The nanobody covers a patch of the ribonuclease P protein component where helices, strands and loops meet, mixing acidic side chains with nonpolar ones and exposed backbone. All structures and binding effects described here come from computation, not experiment.

Target sequence: MKPSVLRKRSDFLAANKGLRVARPGFVLLARPNGLDDDAMRYGITVTKRIGNAVVRNRMKRRFRELLWANLPEHGLAGHDHVLIGRDGGIERDFTKLGEELRTALTRAHEGKGDPPRARRPRGKSTRK

Starting nanobody: QVQLVESGGGLVQAGDSLRLSCAASGRTRSTYADGWFRQALGKEREFVAVIFAKTGSTYYTDSVKGRFTISRDNAKNTVYLQMNSLKPEDTAVYYCARAIIIFNVDNVQPEDFDYWGQGTQVTVSS

A model of the two together, with the target as the first chain:
């Protein structure tokens, strides 16, 4: 089944609280979508830091192709999947990106997300 | 909505085996993890084992490795916990649980699970 596209900014923000698997070309985010079936959705975030509009649009197209090819068999049913573009993905080989996406999806299926990075809390701090 | 029903608990002697079953019913999803937790009298509920539906990968808490085996029958939508070489410290109420996603398999917590069974008592006498 072909996944549908995420449209709302709030759904992208919610995915940031989900499981995270970083790869050289992208970060995979995955979160249950709360829908009543195994429907999958996808989103792609490519910031201006990646490059100009030509570079960003090419990256978005390549990521879309990868998600369409891989989510039906390898995706997390009933989840939203967001790829966040990284510098390492700008010129990365398409076959290698596909392999890395499948690896990231396998890790997501097995609860092997990246640990949260240590951060200073904004506002209040209780650290001594 | 998912409903989980455990069975197979009972009173046994140390060294014996038991097999717990957890039958799932209700809406079926293809991405989830099923696990077993246990709670001894006066203690917190603790993780025992988990199996991931897509890959079949399993993970166990250290105290049960080599003695307990989690498995799944997809056709029956049932997960099992085979408990061998039982010890008195295995005495507890055993709970089946299902998670839509687990973020960190190295630190599995009850809060990671969305659906819970009512529990089945396992008592191991010395």
């Amino acid at each position: 089944m072909k996944p549908s596209v995420l449209r709302k900014r709030s759904d992208f923000l919610a995915a940031n609280k989900g499981l995270r698997v970083a790869r050289p070309g992208f970060v995979l985010l995955a979160r249950p979508n709360g829908l009543d079936d195994d429907a999958m959705r996808y989103g792609i975030t490519v910031t201006k830091r990646i490059g100009n509009a030509v570079v960003r649009n090419r990256m978005k197209r390549r990521f879309r192709e990868l998600l369409w090819a891989n989510l039906p068999e390898h995706g997390l049913a009933g989840h939203d999947h967001v790829l966040i573009g990284r510098d390492g993905g700008i010129e990365r080989d398409f076959t290698k990106l596909g392999e890395e996406l499948r690896t990231a999806l396998t890790r997501a299926h097995e609860g092997k997300g990246d640990p949260p990075r240590a951060r200073r809390p904004r506002g209040k701090s209780t650290r001594k | 909505q998912v409903q989980l029903v455990e069975s197979g608990g009972g009173l046994v002697q140390a060294g014996d085996s038991l097999r717990l079953s957890c039958a799932a019913s209700g809406r079926t999803r293809s991405t989830y993890a099923d696990g077993w937790f246990r709670q001894a009298l006066g203690k917190e509920r603790e993780f025992v084992a988990v199996i991931f539906a897509k890959t079949g990968s399993t993970y166990y808490t250290d105290s049960v490795k080599g003695r307990f085996t989690i498995s799944r029958d997809n056709a029956k939508n049932t997960v099992y916990l085979q408990m061998n070489s039982l010890k008195p410290e295995d005495t507890a109420v055993y709970y089946c649980a299902r998670a839509i996603i687990i973020f960190n398999v190295d630190n599995v917590q009850p809060e990671d699970f969305d659906y819970w069974g009512q529990g089945t008592q396992v008592t191991v006498s010395s």

Numbering runs sequentially along each chain, not by an antibody scheme. Initially, CDR1 lies against the target's D36, D38 and the stretch from L76 to H79. CDR2 meets the helical residues E73, H109 and E110, while CDR3 reaches L19, P32 and the loop around G111. Each step mutates the parent sequence, meaning the best design so far.

The first step changes K to N at position 54, in CDR2, and predicted binding is weaker. The lysine hydrogen-bonds to the backbone of target E73 and rests against H109. With asparagine the complex cannot be modelled reliably; perhaps this short, polar side chain replaces neither interaction. The lysine stays.

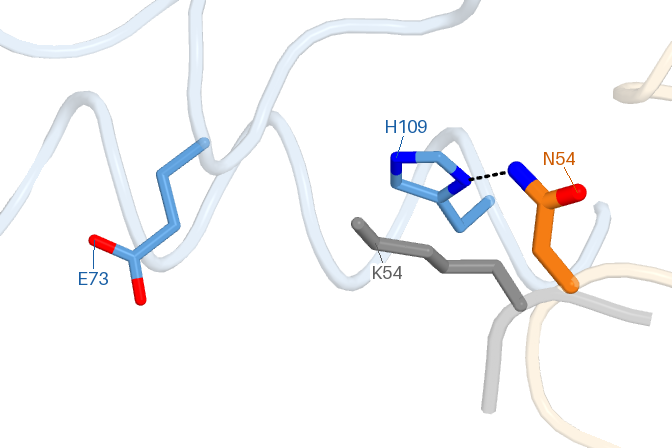
K to N at position 54 near target E73 and H109, with the old side chain gray, the new one orange and target residues blue. Here and below, any dashes link polar atoms that lie close in one sampled model; the description keeps to bonds found in a majority of the models.

Next come T to D at position 31 and I to F at position 101, which together make predicted binding much weaker. In CDR1, T31 touches target L76, A77 and H79 and hydrogen-bonds to the A77 backbone; in CDR3, I101 lies against target L19 and P32. The mutant has no dependable placement. Either a partly buried charge or an oversized ring could be responsible, and neither mutation is kept.

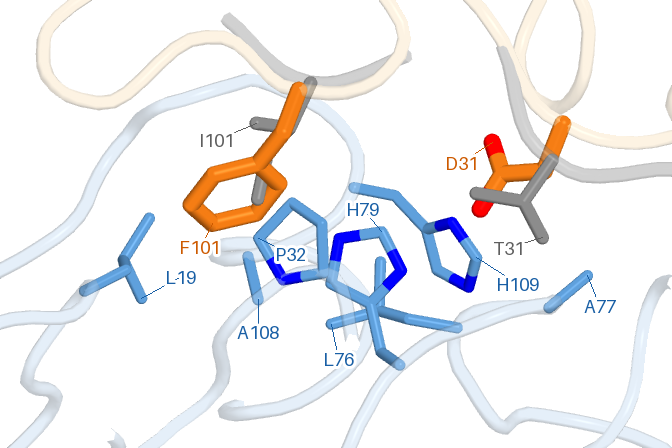
T to D at position 31 and I to F at position 101, with target L19, P32, L76, A77 and H79.

With T to S at position 55, predicted binding weakens. The threonine both hydrogen-bonds to target E110 and sits against it, whereas serine only grazes H109 and E110. The missing methyl probably supplies contact and helps orient the hydroxyl, so threonine remains.

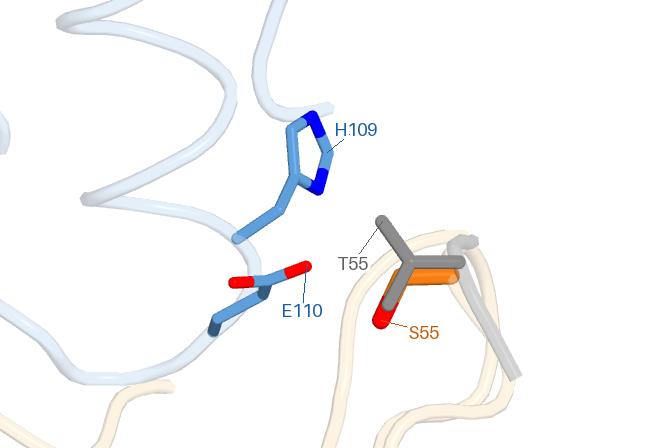
T to S at position 55, beside target H109 and E110.

Changing K to F at position 54 gives stronger predicted binding. The hydrogen bond to target E73 goes, but contact with H109 persists, and a flat ring may suit that histidine better than a flexible chain does. Elsewhere, binder Y59 gains contact with target K112, while binder F103 loses its backbone hydrogen bond to G113. F54 enters the parent sequence.

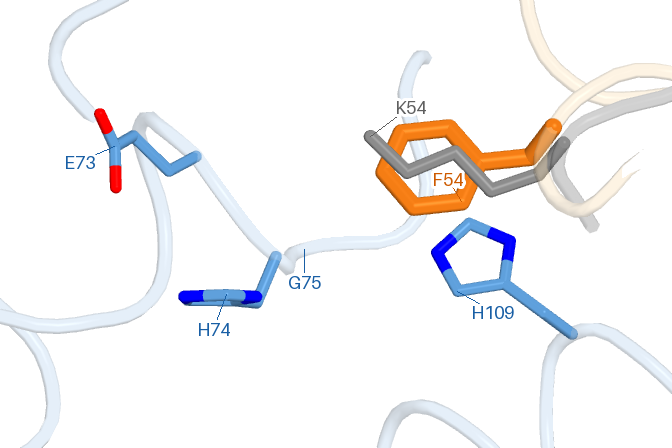
K to F at position 54, with target E73, H74 and H109.

S to Y at position 30 leaves predicted binding far weaker. This CDR1 serine hydrogen-bonds to target D38 through both backbone and side chain. Tyrosine yields no trustworthy model of the complex, plausibly because its hydroxyl sits too far out to reproduce that compact arrangement. Serine is retained.

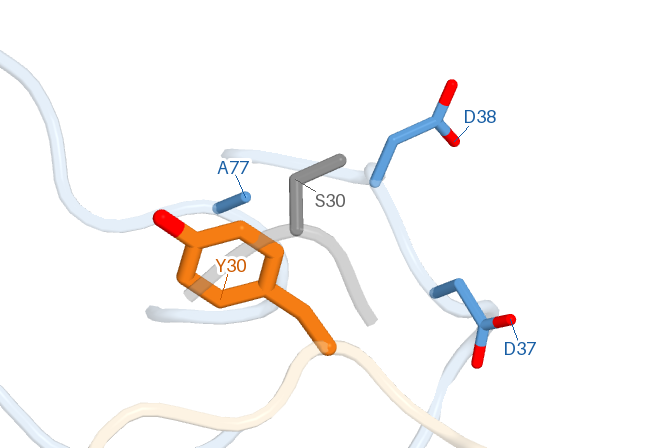
S to Y at position 30, near target D37, D38 and A77.

For F to I at position 54, predicted binding is weaker. Isoleucine still touches target H109, and binder F103 even recovers its bond to G113, so the contacts alone do not explain the loss. A branched side chain may fit the histidine less well than a ring. The parent sequence keeps F54.

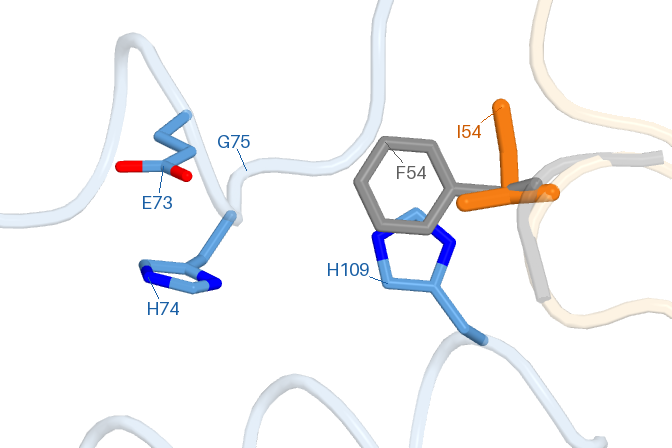
F to I at position 54, with target E73, H74 and H109.

R to T at position 29, in CDR1, strengthens predicted binding. Arginine's hydrogen bond to the backbone of target G78 gives way to simple contact with that glycine, and the bond between binder F103 and target G113 returns. That bond also returned with I54, so it is at most a partial explanation. T29 is carried forward.

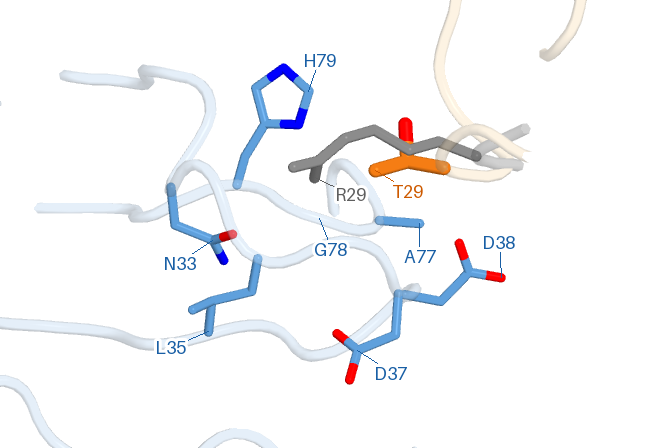
R to T at position 29, near target D37, D38 and G78.

The following step pairs T to R at position 29 with D to N at position 34, and predicted binding is stronger. The restored arginine now lies against target D37 and hydrogen-bonds to its backbone. Neither residue at position 34 touches the target consistently, yet CDR1 rearranges. Binder T31 leaves L76 and A77, while binder Y32 settles against L76 and H109 and hydrogen-bonds to the A108 backbone.

Both mutations join the parent sequence. It now differs only at position 34 from the design that first gained F54, and it is predicted to bind more strongly than that design. N34 therefore appears to help indirectly, perhaps because removing a charge lets the loop settle differently.

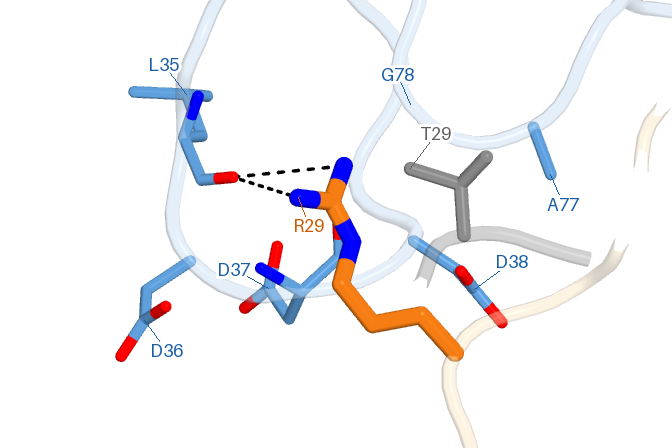
T to R at position 29, with target D36, D37, D38 and G78.

Combining Y to A at position 32 with I to H at position 101 weakens predicted binding. The tyrosine spans target L76 and H109 and hydrogen-bonds to the backbones of A108 and G111; alanine makes no lasting contact. The histidine keeps contact with target P32 and adds H79, and binder R29 gains a salt bridge to D38. However, binder F52, F54 and V105 each lose a contact. The missing tyrosine is a plausible cause, though the two effects cannot be separated, and both mutations are dropped.

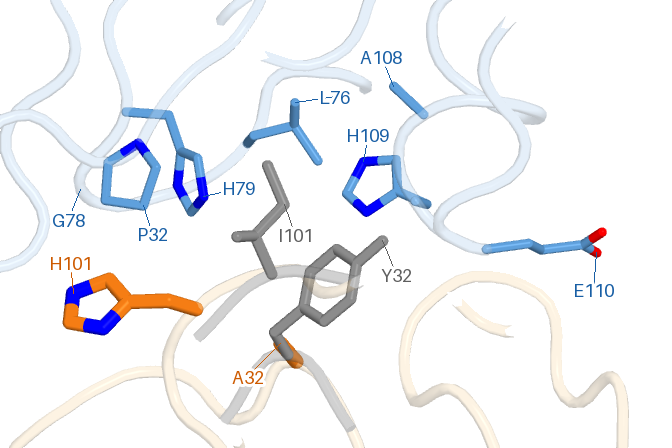
Y to A at position 32 and I to H at position 101, with target P32, L76, H79, A108 and H109.

Predicted binding is also weaker with F to V at position 52. This CDR2 ring covers target H109 and E110, but valine reaches only E110. The nanobody repositions, gaining interactions with target D36, D38 and E110, while binder Y32 loses its bond to A108, F54 leaves E73 and S57 loses close contact with E110. The ring seems to help seat its neighbours, and it stays.

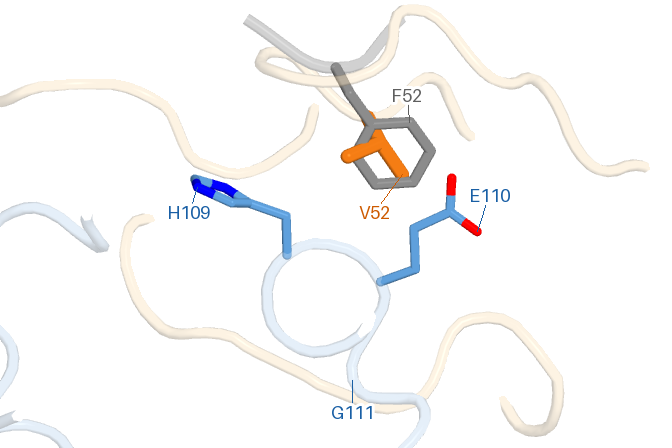
F to V at position 52, with target H109, E110 and G111.

F to L at position 52 makes predicted binding much weaker. Leucine likewise touches target E110 but misses H109. Binder Y32 loses L76 and its bonds to A108 and G111, and new polar contacts with target D38, H109 and E110 do not compensate. Since leucine fares worse than the smaller valine, shape probably matters more than nonpolar bulk. F52 is kept.

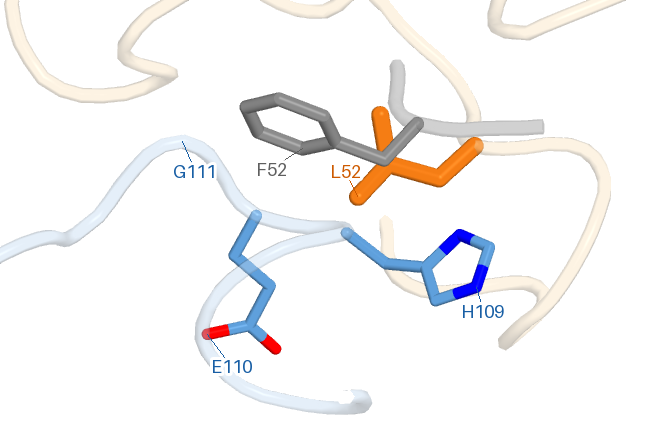
F to L at position 52, beside target H109, E110 and G111.

When Y to E at position 32 accompanies I to Y at position 101, predicted binding is far weaker. The parent's contacts here run from Y32 to target L76, A108, H109 and G111, and from I101 to target P32; the mutant's arrangement is too uncertain to read. A carboxylate may suit the tyrosine's site poorly, or the new ring may crowd the proline. Neither is adopted.

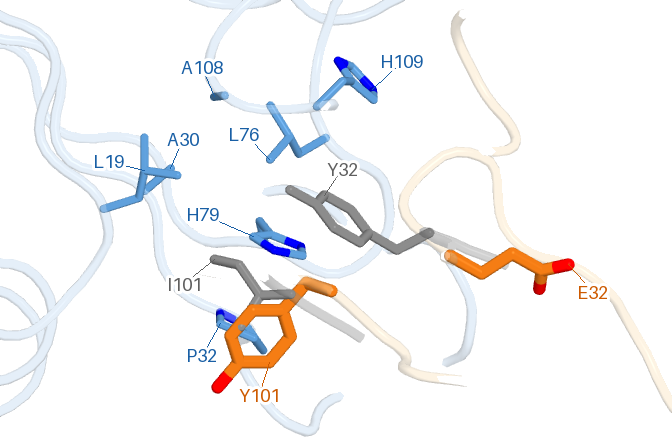
Y to E at position 32 and I to Y at position 101, with target P32, L76, A108 and H109.

S to T at position 57 leaves predicted binding essentially unchanged. Both residues touch target E110 and hydrogen-bond to it, although the nanobody sits somewhat differently. The shared hydroxyl appears sufficient, and the parent sequence keeps serine.

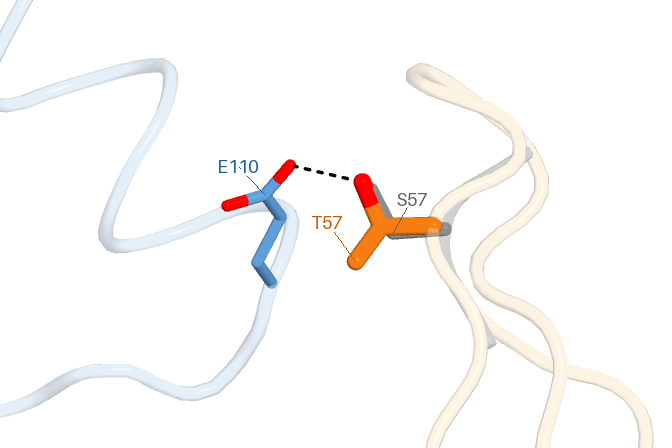
S to T at position 57, next to target E110.

F to I at position 54, tried on the current parent sequence, gives much weaker predicted binding. The ring now contacts target E73 and H74 as well as H109, and isoleucine produces no reliable complex. The larger penalty may reflect this broader role, and F54 remains.

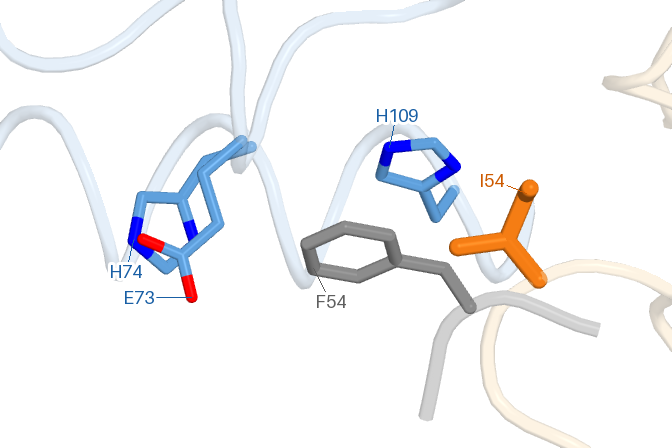
F to I at position 54, with target E73, H74 and H109.

With Y to W at position 32, predicted binding becomes far weaker. Tryptophan holds none of tyrosine's contacts with target L76, A108, H109 or G111, and binder F54 loses E73. This single mutation suggests that aromatic character is not enough: the site seems to need tyrosine's dimensions and hydrogen bonding. It is not kept.

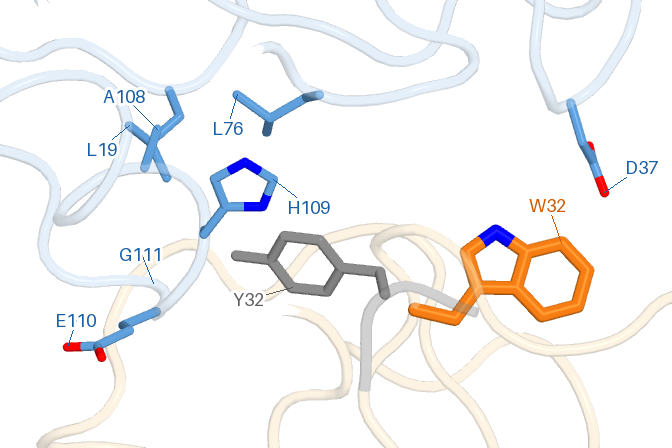
Y to W at position 32, with target L76, A108, H109 and G111.

The best design carries K to F at position 54 and D to N at position 34. Its interface is modelled with confidence, and its predicted binding is much stronger than the starting nanobody's.

Final sequence: QVQLVESGGGLVQAGDSLRLSCAASGRTRSTYANGWFRQALGKEREFVAVIFAFTGSTYYTDSVKGRFTISRDNAKNTVYLQMNSLKPEDTAVYYCARAIIIFNVDNVQPEDFDYWGQGTQVTVSS

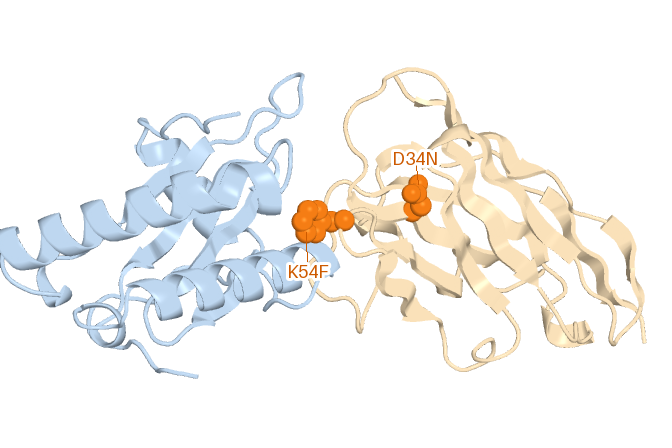
The whole final complex, with the target pale blue, the binder pale orange and side chains that differ from the start as orange spheres.

The predictions favor a binder that surrounds target H109 with aromatic rings: tyrosine at position 32, which also bonds to nearby backbone, and phenylalanine at 52 and 54. They favor small hydroxyl side chains facing the target's acids, with S30 at D38, and T55 and either serine or threonine at 57 against E110. Behind the interface, asparagine is preferred to aspartate at 34, while the best residue at 29 is less settled. In CDR3, I100 and I101 cover target P32, F103 covers G18, L19 and P116, and V105 bonds to G111, though none was tested alone. The predictions argue against aliphatic replacements at 52 or 54, asparagine at 54, tryptophan at 32, tyrosine at 30 and serine at 55, and against trading the ring contacts around H109 for extra polar ones.